Designing a nanobody against a DUF4873 protein

The target is a DUF4873 domain-containing protein from Micromonosporaceae, possibly just one domain of it: MTAYSGPATLVLPDGTEHQVILAARIEPGGAIRRWSGLCDADGQTLWDALNAATPAVLRLQDGREGRALFQADGSFSGSGPAPFE

The starting nanobody, numbered sequentially along its chain, is: QVQLVETGGGLVQAGGSLRLSCAASGNISGIGPMGWFRQAPGKQRELVAAILLNGGASYADSVKGRFTISRDNTKGSVYLQMNSLKPEDTAVYYCAAIRLSDDGENPDYWGRGTQVTVSS

In silico complex, binder last:
């Protein structure tokens, strides 16, 4: 699939888990397999994700995982393959 | 380095308003999110409000509809307008900021805090 919208678990580098609503897609027209999106997370969770400087893990309901690096505008970019194909 | 200085705290009666200001100085390039945290006696420090570089803001549930965060990116300032204050808002309020960089470190910076006391 080229997009995912729905519940997910955000796992921060300290191992804490947070329930989020994820909206992500494969970037069109680019080279290969870049993906990005938005997480509806509470402010403390987003603050901690930005402060960590390392990718967090997004775990889909079916257990598939992707890595995400959060950015200053609250969006994230995928680090490695998209977990939704 | 970044220094953050809070002003605007004080004593106010319940139902009143205060406006907190935070001025950043030093190397403020690369500052991304800014925010206000508070710590009441005997409680853990908690995020009150955060604001992203693009102006996107988030709030603790306990302050939604009463508090408004804003920022002036040209001055490196962040503000917290606090309306309809309640005694449970009594705390030391801290300004905080995260510098985002591409070197794998996103250090945070904190002010010394300003006391807000809401009497019943």
């Amino acid at each position: 699939m080229t997009a995912y919208s729905g519940p997910a678990t955000l796992v921060l580098p300290d191992g804490t888990e947070h329930q989020v609503i994820l909206a992500a897609r494969i970037e069109p027209g680019g080279a290969i397999r870049r993906w990005s999106g938005l997480c509806d997370a509470d402010g403390q969770t987003l603050w901690d994700a930005l402060n960590a400087a390392t990718p967090a893990v997004l775990r889909l309901q079916d257990g598939r995982e992707g890595r995400a690096l959060f950015q200053a505008d609250g969006s994230f970019s995928g680090s490695g393959p998209a977990p939704f194909e | 380095q970044v220094q953050l200085v809070e002003t605007g705290g004080g004593l106010v009666q319940a139902g009143g308003s205060l406006r907190l200001s935070c001025a950043a100085s030093g190397n403020i390039s690369g500052i991304g999110p800014m925010g206000w945290f508070r710590q009441a006696p005997g409680k853990q420090r908690e995020l009150v409000a955060a604001i992203l570089l693009n102006g996107g803001a988030s709030y603790a549930d306990s302050v939604k509809g009463r508090f408004t965060i804003s920022r002036d990116n040209t001055k490196g300032s962040v503000y917290l307008q606090m309306n309809s204050l309640k005694p449970e808002d009594t705390a030391v309020y801290y300004c905080a900021a995260i510098r985002l960089s591409d070197d794998g470190e996103n250090p945070d910076y904190w002010g010394r805090g300003t006391q807000v006391t809401v009497s019943s």

All structures and binding outcomes here are computational predictions, and none comes from an assay.

The first variant changes Glu105 to Asn in the binder's CDR3. Owing to this mutation, the predicted complex weakens. Glu105 only grazes Ala53 in a target loop, yet with the shorter, uncharged Asn the model cannot place the binder with confidence. So faint a contact does not explain the loss. The starting sequence remains our working design.

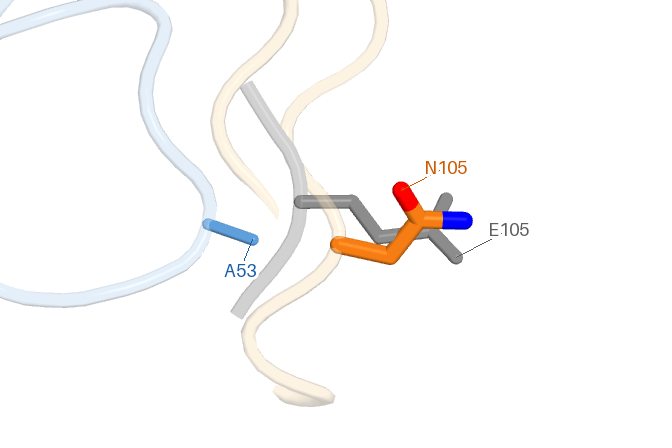
Glu105 to Asn beside target Ala53, with the old side chain in gray, the new one in orange and the target's residues in blue. These views use one predicted model apiece and draw its polar contacts as dashes; the discussion ignores those that don't recur across predictions.

With Asp108 to Gly, also in CDR3, the binder is predicted to bind the target far less avidly. Asp108 rests against Asn51 on a target helix, whereas the variant has no reliable pose. Glycine both removes the side chain and frees the backbone, so one possibility is that the loop becomes too loose to hold its shape. We keep Asp108.

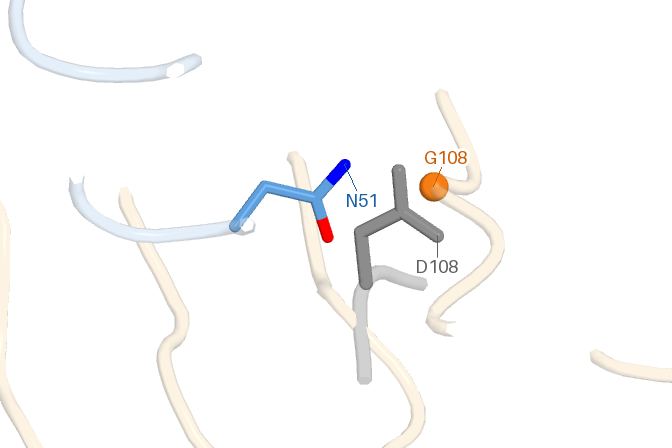
Asp108 to Gly, shown with target Asn51.

Think of Asn54 to Arg, in CDR2, as a large downgrade to predicted binding. Asn54 lies against the target's Asp73, and a positive charge beside an aspartate might seem attractive. Yet no convincing complex emerges, and the contacts do not tell us why. A nearby opposite charge is no guarantee of a salt bridge, and Asn54 stays.

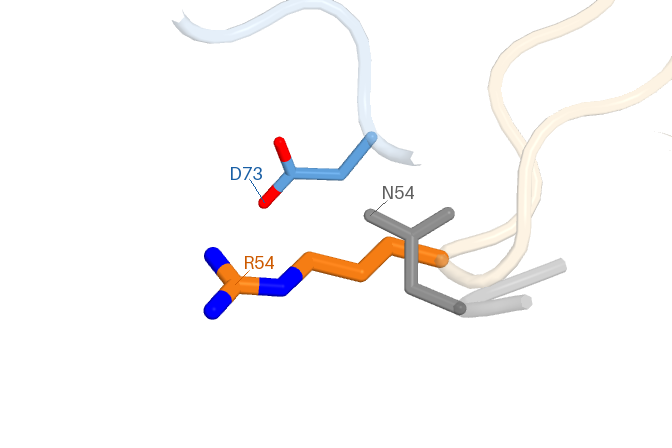
Asn54 to Arg, shown with target Asp73.

Per the model, binding after Ala96 to Val, at the base of CDR3, moves sharply downward from the working design. Ala96 packs against the target's Trp47, as do binder residues Pro33, Phe37, Ala50 and Ile98. With valine, the binder's placement becomes uncertain. The likely reading is that the space around the tryptophan has room for a methyl group but not a branched side chain, so we retain alanine.

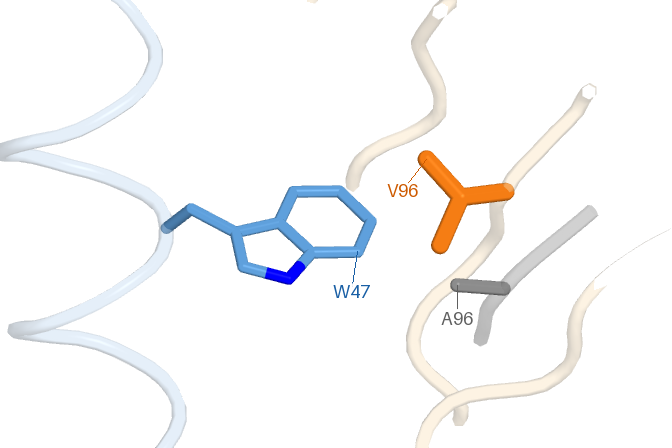
Ala96 to Val, shown with target Trp47.

With Asn106 to Arg installed in CDR3, the nanobody is expected to be a far superior binder. Asn106 hydrogen-bonds to the backbone of target Leu50, uses its own backbone to bond to Asn51, and touches Asn51 and Ala53. Arginine gives up the bond to Asn51 but keeps the one to Leu50 and also reaches the backbone of Phe70. It packs along target Asn51, Ala52, Ala53 and Leu69.

Arginine's long side chain ends in a group rich in hydrogen-bond donors, which suits backbone carbonyls, and it probably helps by bridging the target's helix and strand. Elsewhere, binder Asp108 gains a hydrogen bond to Asn51, while binder Leu52 loses contact with Asp73. This variant becomes the working design.

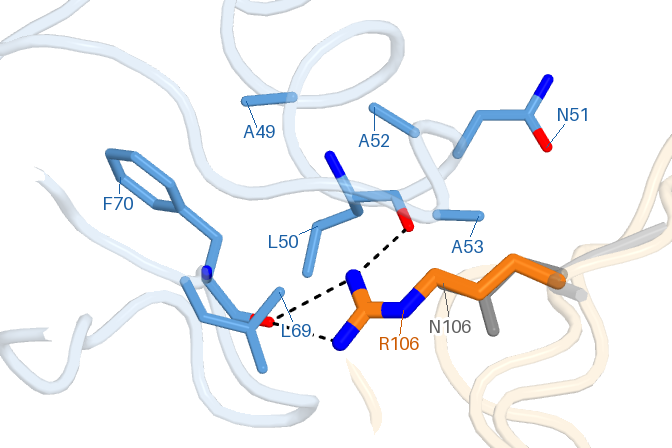
Asn106 to Arg, shown with target Ala49 through Ala53, Leu69 and Phe70.

Owing to Leu53 to Ile, in CDR2, the modelled complex strengthens. Both side chains lie against Ala72 in a target loop, so no new contact accounts for the gain. Isoleucine is similarly hydrophobic but branches closer to the backbone, which may subtly improve the fit or steady CDR2. We carry Ile53 forward with Arg106.

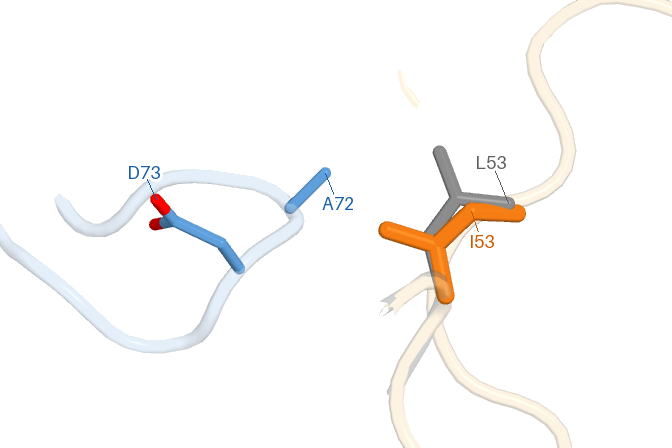
Leu53 to Ile, shown with target Ala72 and Asp73.

With Arg106 to Val, the binder may well bind much less avidly, according to the prediction. In the working design, Arg106 bonds to the backbone of target Leu50 and Phe70 and leans on Asn51 and Leu69. The valine variant finds no dependable pose, plausibly because a short hydrocarbon side chain can neither span that gap nor donate hydrogen bonds. Arginine stays.

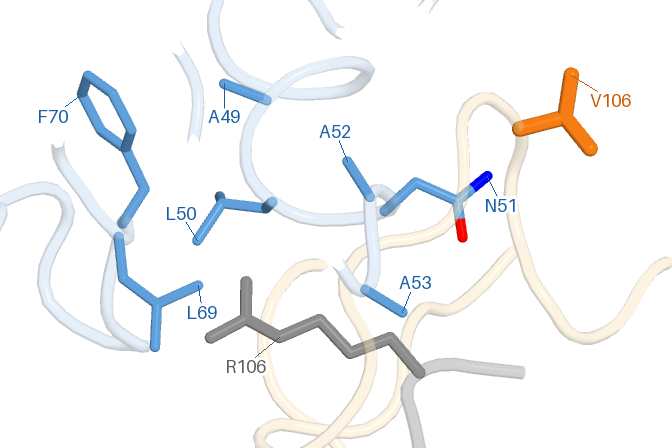
Arg106 to Val laid onto the earlier design's pose, with target Ala49 through Ala53, Leu69 and Phe70.

Think of Arg106 to Ile as a steep downgrade to computed binding. Again the model cannot settle on a complex. Isoleucine offers a little more surface than valine but nothing polar for the backbone of target Leu50 and Phe70, which suggests that packing cannot replace those bonds. The working design is unchanged.

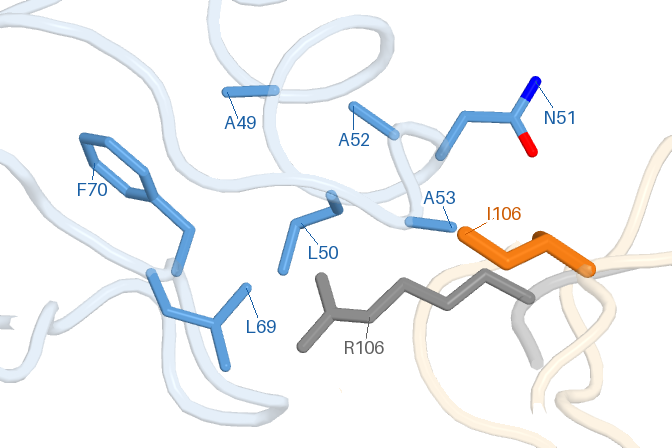
Arg106 to Ile laid onto the earlier design's pose, with target Ala49 through Ala53, Leu69 and Phe70.

Per the model, binding after Leu100 to Phe, in CDR3, moves upward. Leucine touches only target Ala72, while phenylalanine also reaches Leu50 on the helix and Gln71 on the strand. The broad ring appears to fill space that leucine leaves open. Binder Arg106 also gains a hydrogen bond to the backbone of target Ala52, so part of the benefit may be indirect. Phe100 joins the working design.

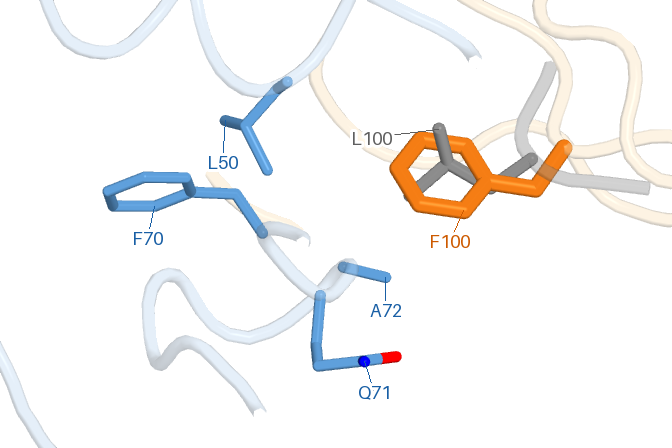
Leu100 to Phe, shown with target Leu50, Phe70, Gln71 and Ala72.

With Glu105 to Thr installed, we have a roughly equivalent binder by prediction. Threonine brushes target Ala53 just as glutamate does, so the negative charge seems dispensable here. Asparagine fared worse, but in the starting design, and we cannot separate the effect of the side chain from that of its background. Glu105 is retained.

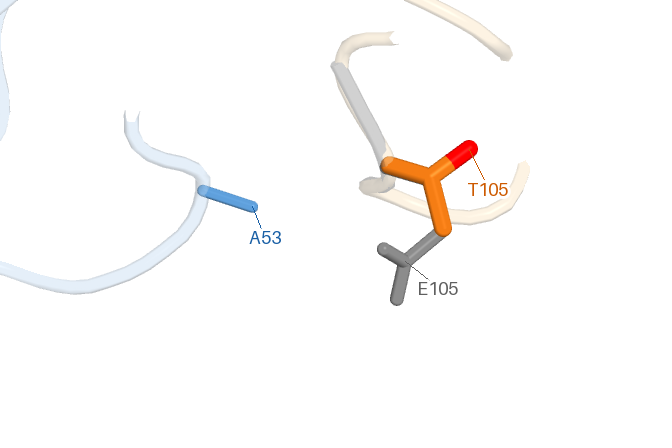
Glu105 to Thr, shown with target Ala53.

After Asn54 to Lys, the predicted complex stays about as strong as before. By now Asn54 hardly meets target Asp73, and lysine makes no lasting contact with the target at all. Binder Ile53 also slips off Ala72, without evident cost. Since lysine is tolerated, at least in this background, the earlier arginine result is hard to blame on positive charge alone. We keep Asn54.

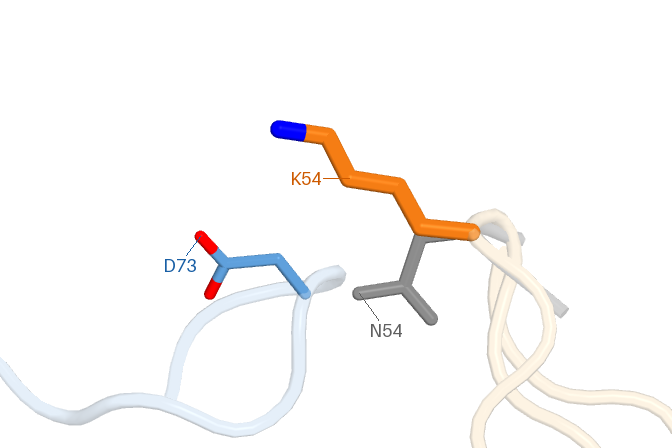
Asn54 to Lys, shown with target Asp73.

With Ile98 to Arg, in CDR3, the binder is expected to bind far less avidly. Ile98 sits against Trp47, Leu50 and Asn51 on the target helix, and the arginine variant cannot be docked with confidence. A long, charged side chain is probably costly to bury against this largely hydrophobic patch. Isoleucine stays.

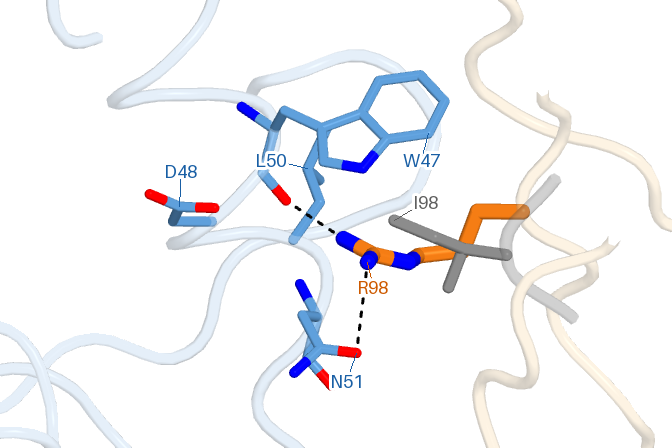
Ile98 to Arg, shown with target Trp47, Asp48, Leu50 and Asn51.

Think of Arg106 to Lys as a downgrade to modelled binding, though a milder one than valine or isoleucine. Lysine preserves the hydrogen bonds to the backbone of target Leu50, Ala52 and Phe70 and still lies along Asn51, while trading contact with Ala53 for Ala52. Such similar contacts do not readily explain the drop. Arginine's wide, flat guanidinium may serve these separated partners with better geometry than lysine's compact amino group. We keep Arg106.

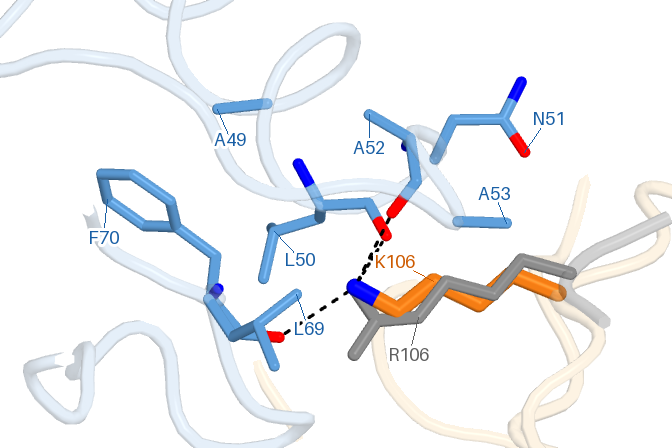
Arg106 to Lys, shown with target Ala49 through Ala53, Leu69 and Phe70.

Per the model, binding after Ile98 to Val moves neither clearly up nor down. Valine holds on to target Trp47 and Asn51 but no longer reaches Leu50, while binder Arg106 picks up packing against Ala52. Taken with the arginine result, this suggests that position 98 needs a compact hydrophobic residue, with some freedom in size. Ile98 remains.

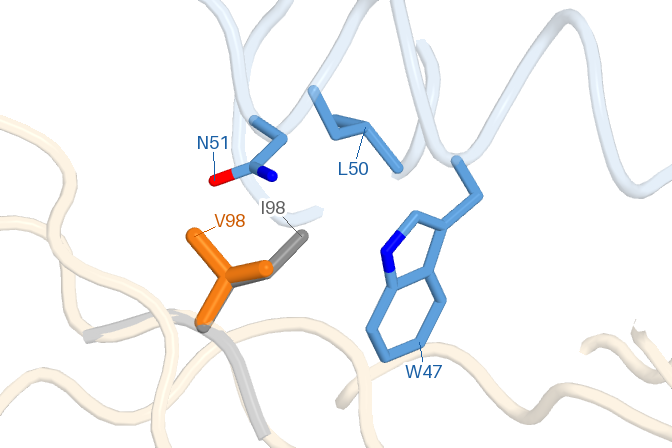
Ile98 to Val, shown with target Trp47, Leu50 and Asn51.

With Asp108 to Ala installed, the nanobody is computed to be about an equivalent binder. Aspartate hydrogen-bonds to and packs against target Asn51, whereas alanine only skims it, so that bond seems to add little. This fits the idea that glycine was harmful through backbone flexibility, although glycine was tried before the other mutations were in place. We retain Asp108.

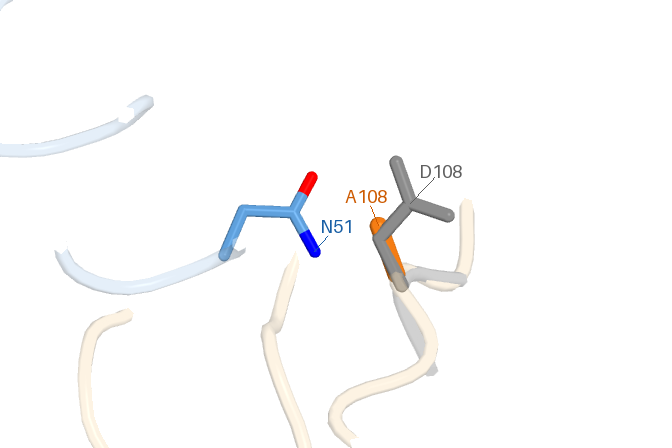
Asp108 to Ala, shown with target Asn51.

Owing to Arg106 to Met, the predicted complex weakens greatly, and no trustworthy pose remains. Methionine is long and flexible but cannot donate hydrogen bonds to the backbone of target Leu50, Ala52 and Phe70. Reach alone therefore seems insufficient: asparagine, lysine and arginine all bond to the target backbone here, while every nonpolar replacement loses the pose. Arginine stays.

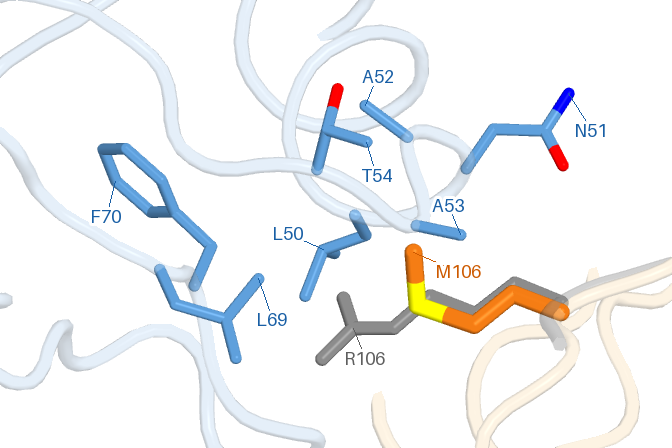
Arg106 to Met laid onto the earlier design's pose, with target Leu50 through Thr54, Leu69 and Phe70.

With Phe100 to Val, the model suggests the binder may well bind less avidly. Valine keeps only the contact with target Ala72, giving up Leu50 and Gln71. Binder Arg106 now packs against Ala52 but loses its hydrogen bond to that residue's backbone. This largely reverses what phenylalanine gained over leucine, supporting the inference that the site rewards a large ring. We keep Phe100.

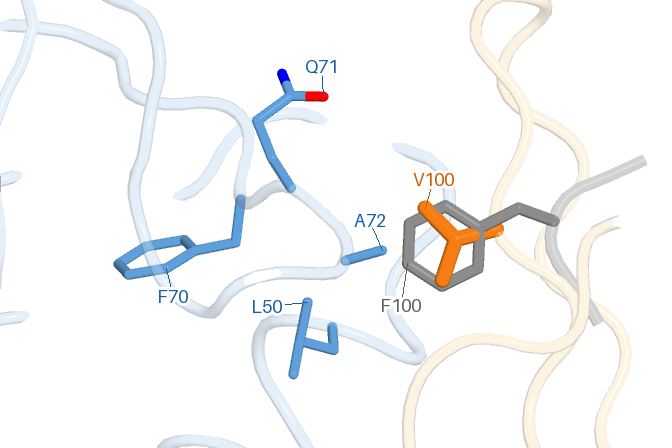
Phe100 to Val, shown with target Leu50, Phe70, Gln71 and Ala72.

The best design overall carries Leu53 to Ile, Leu100 to Phe and Asn106 to Arg. Its interface is modelled with confidence, and it is predicted to bind far better than the start.

Its sequence is: QVQLVETGGGLVQAGGSLRLSCAASGNISGIGPMGWFRQAPGKQRELVAAILINGGASYADSVKGRFTISRDNTKGSVYLQMNSLKPEDTAVYYCAAIRFSDDGERPDYWGRGTQVTVSS

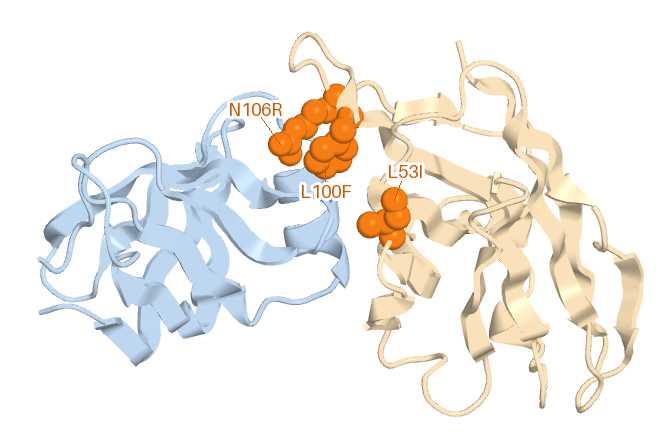
The whole final complex, with the target in pale blue, the binder in pale orange and the side chains that differ from the start as orange spheres.

What does this target want from a binder? The predictions favor a close, nonpolar fit around its Trp47, supplied by binder Pro33, Phe37, Ala50, Ala96 and Ile98, with framework Leu47 resting on target Gly43 and Gln44. Position 96 does best kept small, and position 98 accepts isoleucine or valine. They also favor phenylalanine at 100 to cover target Leu50, Gln71 and Ala72, and isoleucine at 53 beside Ala72. The largest gain comes from arginine at 106, which bonds to the target backbone at Leu50, Ala52 and Phe70 and outperforms both asparagine and lysine.

The predictions argue against nonpolar residues at binder position 106, arginine at 98, extra bulk at 96 and smaller aliphatic residues at 100. Positions 54, 105 and 108 accept lysine, threonine and alanine, respectively, in the improved design, but they are not free choices: Arg54, Asn105 and Gly108 each lower the predicted binding of the starting nanobody.